Designing an antibody Fv against a bacterial UPF0175 family protein

The target, a bacterial UPF0175 family protein: MKTLTINIPDTVEADERELAMIVATRLYEQGRLSLGQAAEVAGLTKRTFAELLGSYNVSIFNFPASDLSKDVANA

The starting Fv: VH: QVQLVQSGAEVKKPGASVKVSCKAFGYTFTSHQLHWVRQAPGQGLEWVGWITPRSGNTNYAQKFQGRVTMTRDTSISTAYMELSRLRSDDTAVYYCARPNILLDALDIWGQGTMVTVSS VL: DIQMTQSPSSVSASVGDRVTIACRASESIRDDLNWYQQRPGKAPQLLIYAADNLHSGVPSRFSGSGSGTDFTLTINSLQPEDFATYYCQQNYHASWTFGGGTKLEIK

In silico complex, binder last:
Amino acid sequence: MKTLTINIPDTVEADERELAMIVATRLYEQGRLSLGQAAEVAGLTKRTFAELLGSYNVSIFNFPASDLSKDVANA
Amino acid sequence: QVQLVQSGAEVKKPGASVKVSCKAFGYTFTSHQLHWVRQAPGQGLEWVGWITPRSGNTNYAQKFQGRVTMTRDTSISTAYMELSRLRSDDTAVYYCARPNILLDALDIWGQGTMVTVSS
Amino acid sequence: DIQMTQSPSSVSASVGDRVTIACRASESIRDDLNWYQQRPGKAPQLLIYAADNLHSGVPSRFSGSGSGTDFTLTINSLQPEDFATYYCQQNYHASWTFGGGTKLEIK
Repeated sequence: MKTLTINIPDTVEADERELAMIVATRLYEQGRLSLGQAAEVAGLTKRTFAELLGSYNVSIFNFPASDLSKDVANA
Repeated sequence: QVQLVQSGAEVKKPGASVKVSCKAFGYTFTSHQLHWVRQAPGQGLEWVGWITPRSGNTNYAQKFQGRVTMTRDTSISTAYMELSRLRSDDTAVYYCARPNILLDALDIWGQGTMVTVSS
Repeated sequence: DIQMTQSPSSVSASVGDRVTIACRASESIRDDLNWYQQRPGKAPQLLIYAADNLHSGVPSRFSGSGSGTDFTLTINSLQPEDFATYYCQQNYHASWTFGGGTKLEIK
């Protein structure tokens, strides 16, 4: 387990939870973490992380929400 | 409907390389990881690795490090697995498979590509 | 890598029997374990995800249990179509691994 301590300028409008999500999402998308490991980094369950991953990627990485909805329907 | 369609069977000699393709249909290719799993005749399933199509990043099983290269062409929704320095024990059916993101499990599988390595 | 050990490697059973297949991980994988069924000549099919959740369309005679290192697949009242090979697979680590398989044969 690695712990990271970083200084973020106060002008960044993001709390620790949001920053952890950004790190987790990027490492997951890069294939460096499993889904469960990325969820742990974000402080979330695997299911919650996967649901938010779809929403987060749509706004930032143009991930179509419809593909996530298909996975939900098939679960 | 979501589907993965793989290239046809290959026969290779030891020392050669093989490149298997996997074309995705019915979903946005960059939305899911793509995994490769192989199975030697009469043997179990063996995970080879995955590729993240959006970034091109890969994660390979230790056994295949240095011999396997996974790539993709997002313009034609196609992933590739190349295995080099082939040996007879690389004879196997090679599957591509896609996970369902919420299940975190491989729910869509290609039909498999038989690769035979013989002298 | 996390080693996944299945037992038994094969089992002979009759239609109507109850069969239990074990899977053990070399370290804790929490509930990050999937089960696949593979009929001869076919690609594997997802059966159970997250240790104990049935995939859509899987008959209720299948059940999964366990967490940590010890997992079990149970088939109640075997049917002819259940004679296949079963694989467990962990997805806790970034490098996925499968168990060696359990072949279920008709007695």

The site spans target helices bearing Tyr28, Glu29, Leu35, Lys46 and Ala50, and the loop from Gly31 to Ser34. Binder residues are marked HC (heavy chain) or LC (light chain), and unmarked residues are the target's. Numbering is sequential along each chain. Nothing here has been made or assayed; structures and binding effects alike are computed. Each candidate modifies the template, the best design so far.

Problem: The starting Fv has no reliable pose, so its contacts are unknown. What does HC G26P + HC S31D + HC L102P + LC R30Q do?

Solution: The modelled interaction is about the same, and the template stays. HC Pro102 grazes Arg47 and Ala50, and LC Gln30 grazes Glu40, probably too lightly to matter.

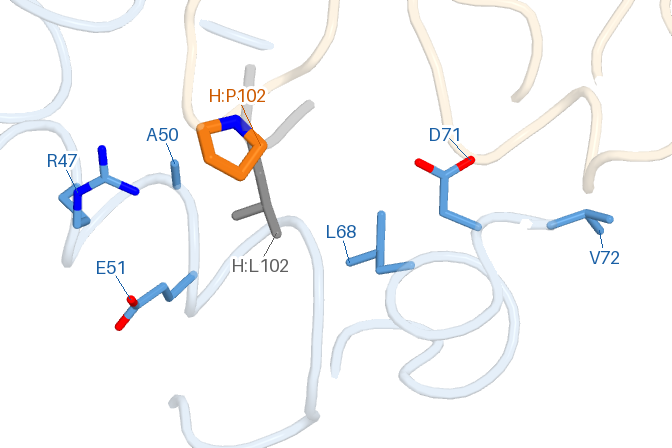
HC L102P near Arg47, Ala50 and Glu51, with the old side chain gray, the new one orange and target residues blue. Dashes in these pictures mark polar contacts in a single prediction; the text goes by what most predictions agree on, which may be fewer bonds.

Problem: What about two new tyrosines, HC S55Y + LC D32Y, in CDR-H2 and CDR-L1?

Solution: Predicted binding hardly changes, and neither is kept. The larger rings leave the pose unsettled.

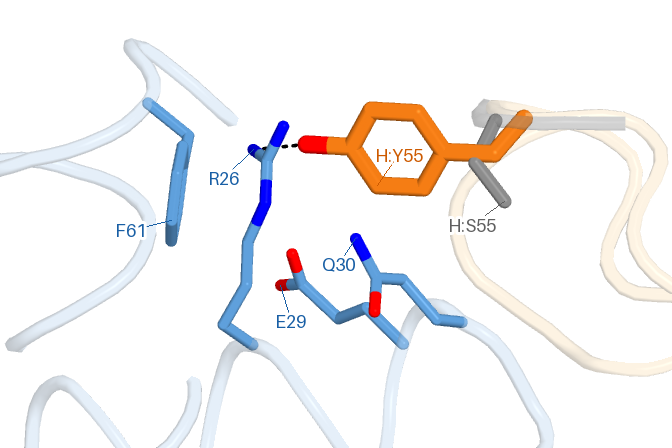
HC S55Y with Arg26, Glu29 and Gln30.

Problem: How does HC N100Y + LC R30S, in CDR-H3 and CDR-L1, fare?

Solution: The modelled interaction gets weaker, so the pair is dropped. No dependable pose emerges to explain why.

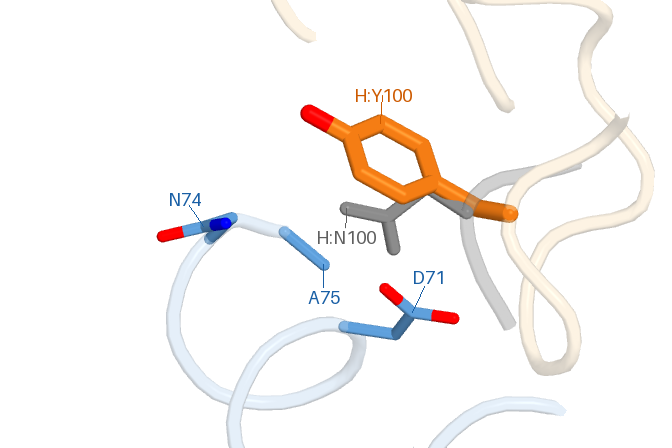
HC N100Y with Asp71, Asn74 and Ala75.

Problem: HC Q33L + LC Y49W makes CDR-H1 less polar and enlarges a framework ring. What follows?

Solution: The modelled interaction holds roughly level. Placement remains uncertain, and the template stands.

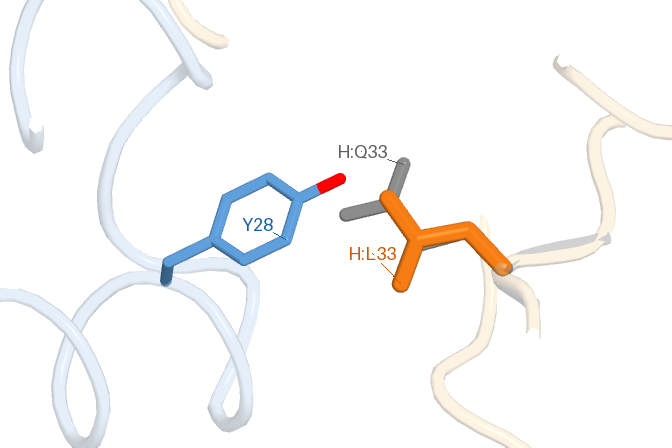
HC Q33L near Tyr28, with the old binder overlaid on the new pose.

Problem: What comes of putting a ring in each CDR3 with HC L103F + LC N91H?

Solution: A weaker modelled interaction rules this candidate out. There are no trustworthy contacts to interpret.

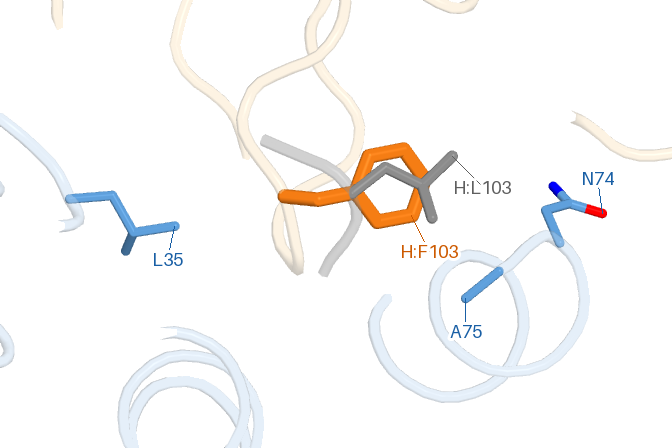
HC L103F with Leu35, Asn74 and Ala75.

Problem: HC D104I + LC Y92F removes a charge from CDR-H3 and a hydroxyl from CDR-L3. What is the effect?

Solution: The modelled interaction weakens, and both are discarded. Either polar group might be useful, but the unresolved pose cannot show how.

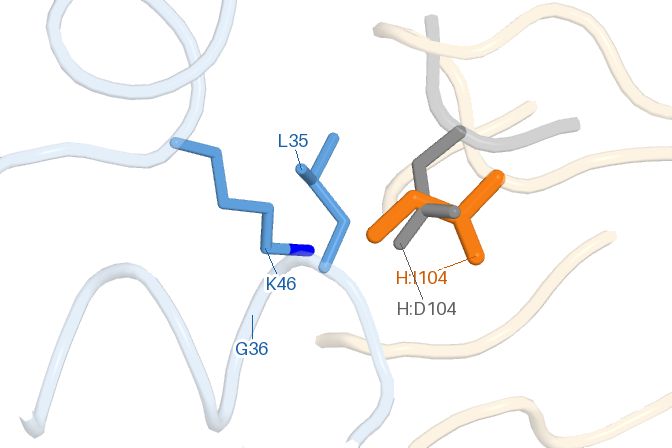
HC D104I with Leu35, Gly36 and Lys46.

Problem: What happens when four loops change through HC N57D + HC N100L + LC R30K + LC H93F?

Solution: Predicted binding is weaker, leaving the starting Fv as the template. With the pose still undefined, no single replacement can be blamed.

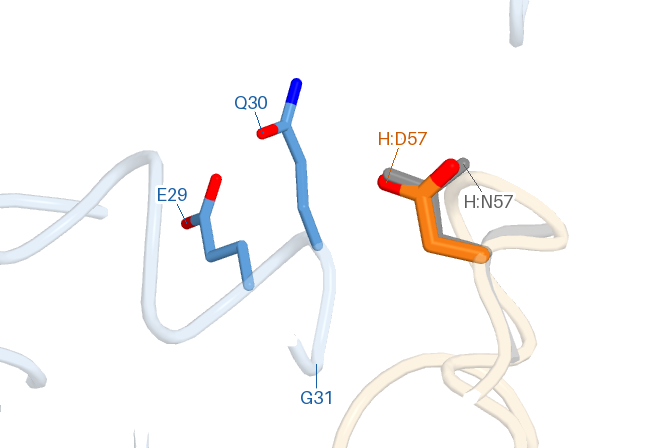
HC N57D with Glu29, Gln30 and Gly31.

Problem: How does HC R54L + LC S56T, in the two CDR2 loops, compare?

Solution: The modelled interaction is much as before, and neither is adopted. HC Leu54 brushes Glu29 and Phe61, while LC Thr56 hydrogen-bonds to the backbone of Asn74 and Ala75, apparently without net benefit.

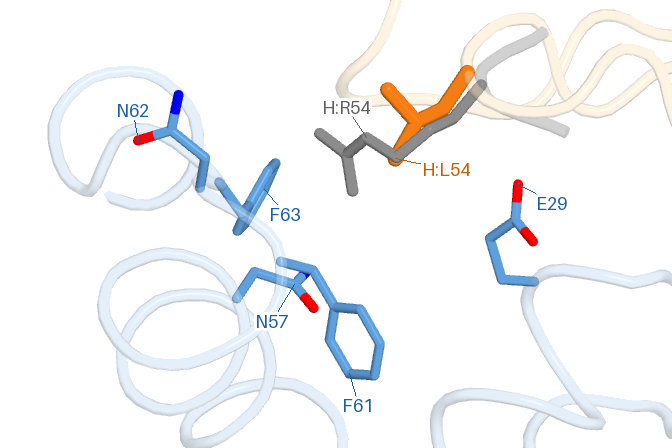
HC R54L with Glu29, Asn57 and Phe61.

Problem: HC T28V + LC H93Y swaps a hydroxyl for a methyl in CDR-H1 and enlarges a CDR-L3 ring. What results?

Solution: The modelled interaction gets stronger, and this becomes the template. A pose is now discernible, with LC Tyr93 lightly touching Ser34 and Gln37 and HC Val28 making no lasting contact. Such sparse contacts do not explain the gain.

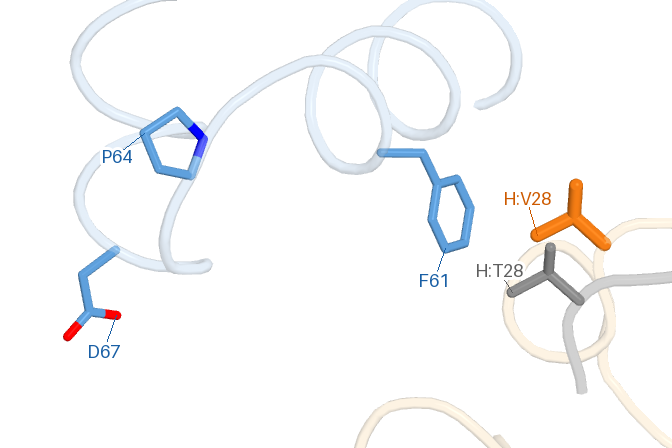
HC T28V with Phe61, Pro64 and Asp67.

Problem: HC Arg54 grazes Glu29 and Ile60, and LC Asn91 grazes Ser34 and Lys46. What does HC R54N + LC N91D do?

Solution: The modelled interaction becomes far weaker, and the pair is rejected. The defined pose is lost. Removing a positive charge near Glu29 may hurt, as may adding an acid to CDR-L3.

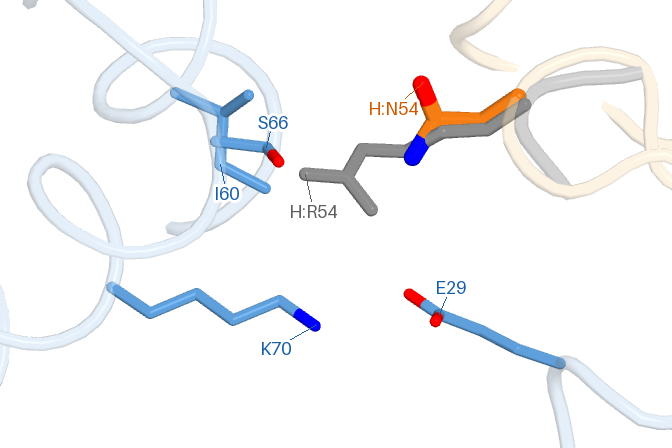
HC R54N near Glu29 and Ile60, with the variant overlaid on the earlier pose.

Problem: HC Thr52 in CDR-H2 rests against Glu29 and hydrogen-bonds to its backbone, while LC Asn91 skims Ser34 and Lys46. How does HC T52I + LC N91S fare?

Solution: Predicted binding weakens, so the template stays. HC Ile52 still meets Glu29 but lacks the hydroxyl for that bond, a plausible cost, while LC Ser91 keeps the same faint contacts. CDR-H1 gains contact with Asp67, but HC Ile101 and HC Leu102 lose their packing against Ala50 and Glu51.

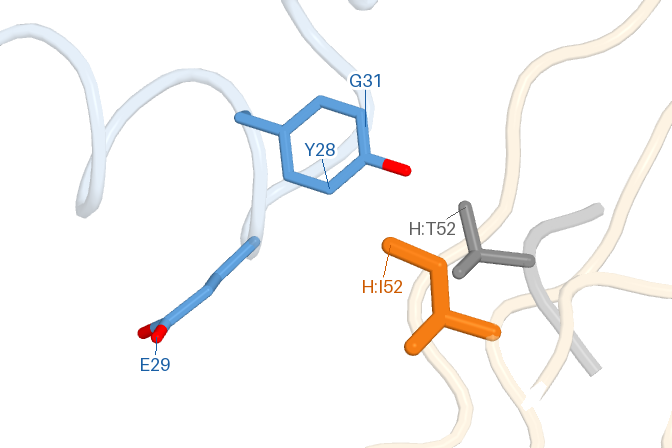
HC T52I with Tyr28, Glu29 and Gly31.

Problem: In CDR-H2, HC Ser55 brushes Glu29 and HC Asn57 lies against Gln30. What comes of HC S55T + HC N57D?

Solution: A stronger modelled interaction makes this the template. HC Asp57 stays against Gln30 and forms a salt bridge with Arg26, while HC Thr55 grazes Arg26 and Glu29. Nearby, HC Arg54 pairs with Glu29, HC Gln33 hydrogen-bonds to the Tyr28 backbone, and HC Asn59 meets Gly31. Better charge matching may seat the whole loop.

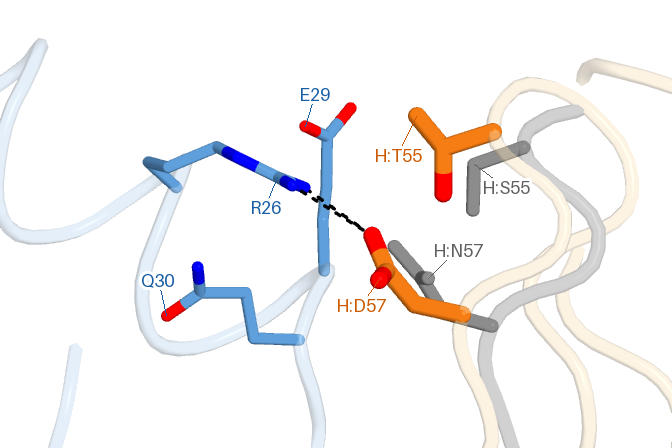
HC N57D and HC S55T with Arg26, Glu29 and Gln30.

Problem: In the CDR1 loops, HC His32 has no persistent contact and LC Arg30 forms a salt bridge with Glu40. What about HC H32Q + LC R30K?

Solution: The modelled interaction strengthens, and both are carried forward. Neither new residue holds onto the target, but the pose shifts and HC Ile101 settles against Leu35. This nonpolar contact may help outweigh the lost bridge.

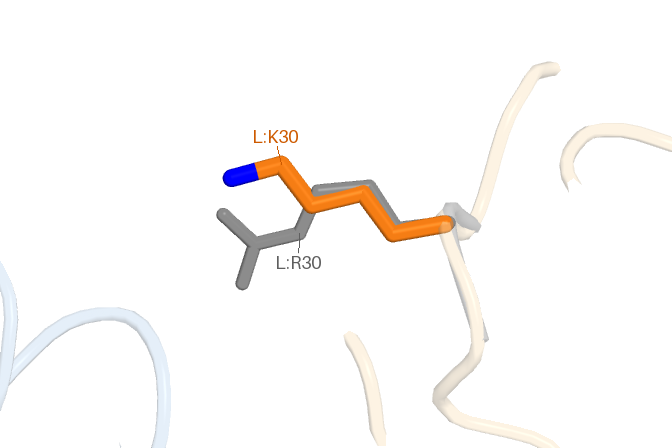
LC R30K, with the old binder overlaid on the new pose and no target residue close enough to draw.

Problem: HC Ser31 has no regular partner, and LC Ala94 in CDR-L3 sits against Leu33. What follows from HC S31I + LC A94M?

Solution: The modelled interaction gets weaker, and neither is kept. HC Ile31 finds no partner either, LC Met94 lies against Ser34 instead of Leu33, and LC Tyr92 reaches Gln37. A small side chain may fit this target loop better.

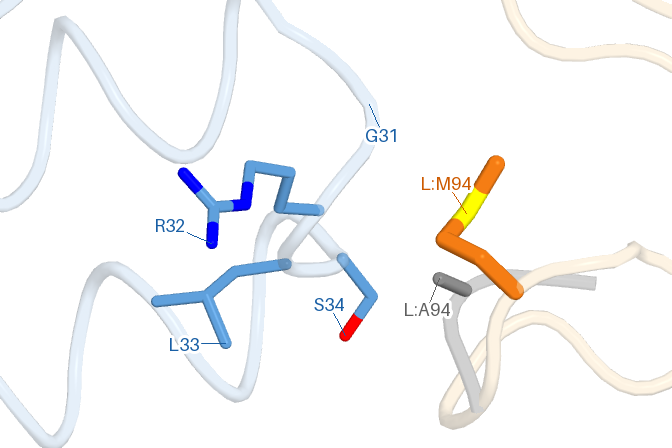
LC A94M with Gly31, Arg32, Leu33 and Ser34.

Problem: HC Val28 only just reaches Asp71, and LC Asn91 skims Ser34 and Lys46. How does HC V28T + LC N91D compare?

Solution: Predicted binding is far weaker, and the template stands. HC Thr28 hydrogen-bonds to Asp67, and LC Asp91 forms a salt bridge with Lys46. However, the pose shifts: HC Ile101 leaves Leu35 and Leu53, and HC Asp104 stops packing against Lys46, though it gains a hydrogen bond to Tyr28. The new polar bonds seem a poor trade for that packing.

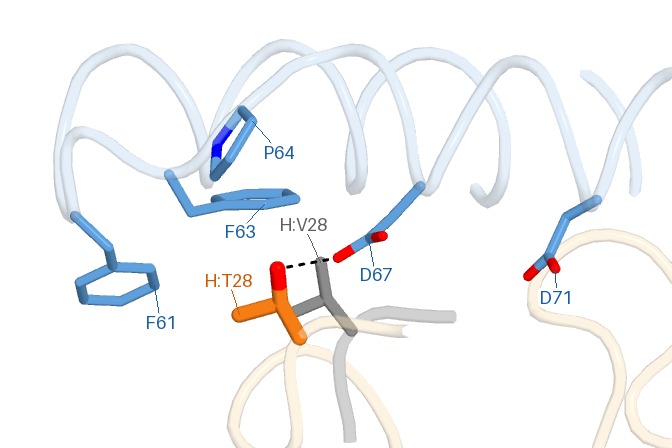
HC V28T with Phe61, Asp67 and Asp71.

Problem: HC Val28 grazes Asp71, while HC Leu34, HC Pro53 and HC Pro99, one in each heavy-chain CDR, lack stable contacts. What does HC V28T + HC L34I + HC P53V + HC P99Q do?

Solution: The modelled interaction gets stronger, and all four enter the template. Of these, only HC Gln99 reaches the target, brushing Tyr28. HC Thr55 now presses against Glu29, while HC Gln33 loses packing with Tyr28 and HC Ile101 with Leu53. The contacts offer no clear explanation, though replacing prolines may let the loops relax. Since HC V28T is tolerated here, LC N91D is the likelier cause of the preceding loss.

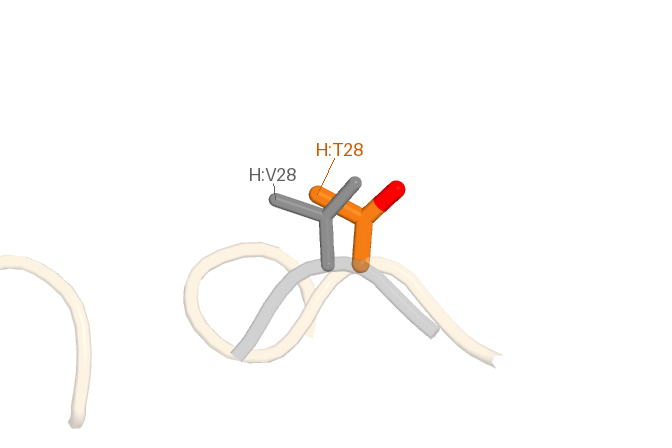
HC V28T, with the old binder overlaid on the new pose and no target residue within drawing range.

Problem: HC Thr55 rests on Glu29, and HC Asp104 lies against Leu35 and Lys46, forming a salt bridge with the lysine. What comes of HC T55N + HC D104Y?

Solution: A far weaker modelled interaction excludes the pair, and no reliable pose remains. A bulky, neutral tyrosine cannot keep the bridge, which is the likely cause, although HC Asn55 may contribute.

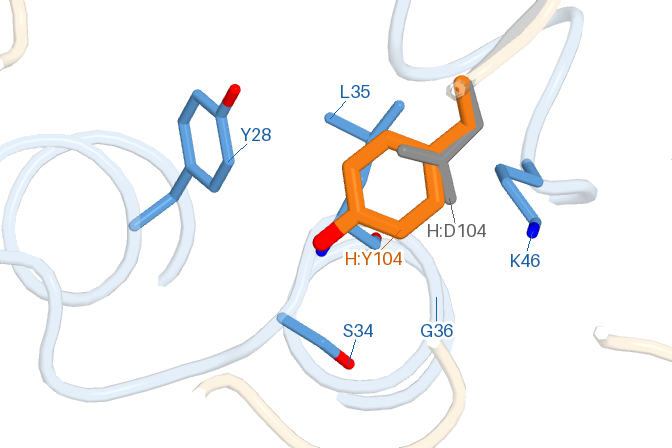
HC D104Y near Leu35 and Lys46, with the variant overlaid on the earlier pose.

Problem: HC Asp57 now lies against Glu29 and Gln30, and HC Gln99 brushes Tyr28. How does HC D57Y + HC Q99L fare?

Solution: The modelled interaction weakens, and the template is retained. HC Tyr57 keeps both contacts and adds packing and a hydrogen bond with Arg26, while HC Leu99 still grazes Tyr28. HC Gln33 and HC Ile101 gain contact with Tyr28, the latter also with Leu53. Yet HC Trp50 parts from Tyr28, HC Thr55 from Glu29 and HC Ile101 from Ala50, so the rearrangement may cost more than it adds.

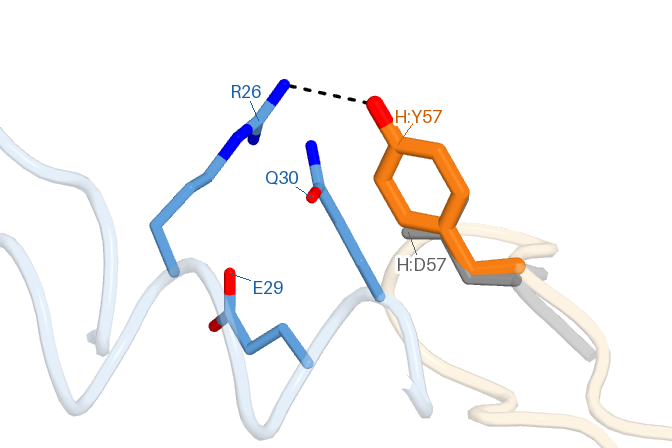
HC D57Y with Arg26, Glu29 and Gln30.

The best design carries HC H32Q + HC L34I + HC P53V + HC S55T + HC N57D + HC P99Q + LC R30K + LC H93Y, with HC Thr28 restored. Its modelled interaction is far stronger than the starting Fv's, though confidence in the interface is moderate.

Its sequence: VH: QVQLVQSGAEVKKPGASVKVSCKAFGYTFTSQQIHWVRQAPGQGLEWVGWITVRTGDTNYAQKFQGRVTMTRDTSISTAYMELSRLRSDDTAVYYCARQNILLDALDIWGQGTMVTVSS VL: DIQMTQSPSSVSASVGDRVTIACRASESIKDDLNWYQQRPGKAPQLLIYAADNLHSGVPSRFSGSGSGTDFTLTINSLQPEDFATYYCQQNYYASWTFGGGTKLEIK

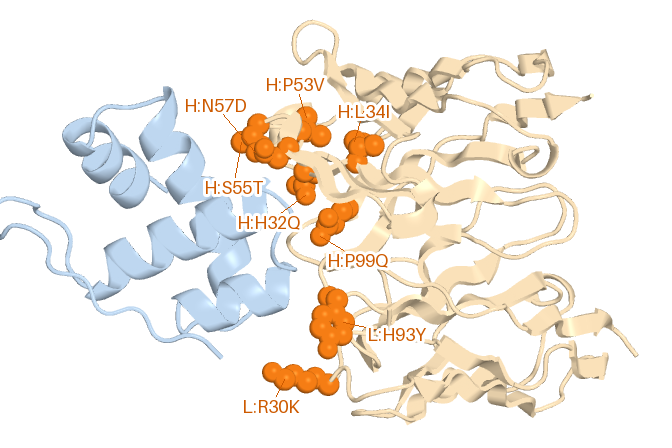
The final complex, with the target pale blue, the binder pale orange and side chains that differ from the start as orange spheres.

The predictions favor a CDR-H2 fitted to the stretch from Tyr28 to Gly31. An aromatic HC Trp50 covers Tyr28 and Gly31, polar HC Thr52 and HC Asn59 hydrogen-bond to the target backbone, and positive HC Arg54 pairs with Glu29 while lying against Asn57 and Phe61. Compact HC Thr55 and HC Asp57 complete this patch.

In CDR-H3 they favor aliphatic HC Ile101 and HC Leu102 against Leu35, Ala50 and Glu51, and an acidic HC Asp104, which shares Lys46 with LC Asp32. In CDR-L3, a small LC Ala94 meets Leu33, and the LC Tyr92 backbone bonds to Ser34.

Because replacements always come in groups here, advice on single positions is inferred. The predictions argue against removing the HC Thr52 hydroxyl or the HC Asp104 charge, adding bulk at HC Asp57 or LC Ala94, and replacing LC Asn91, especially with an acid. They also disfavor gaining a polar bond at the expense of existing packing.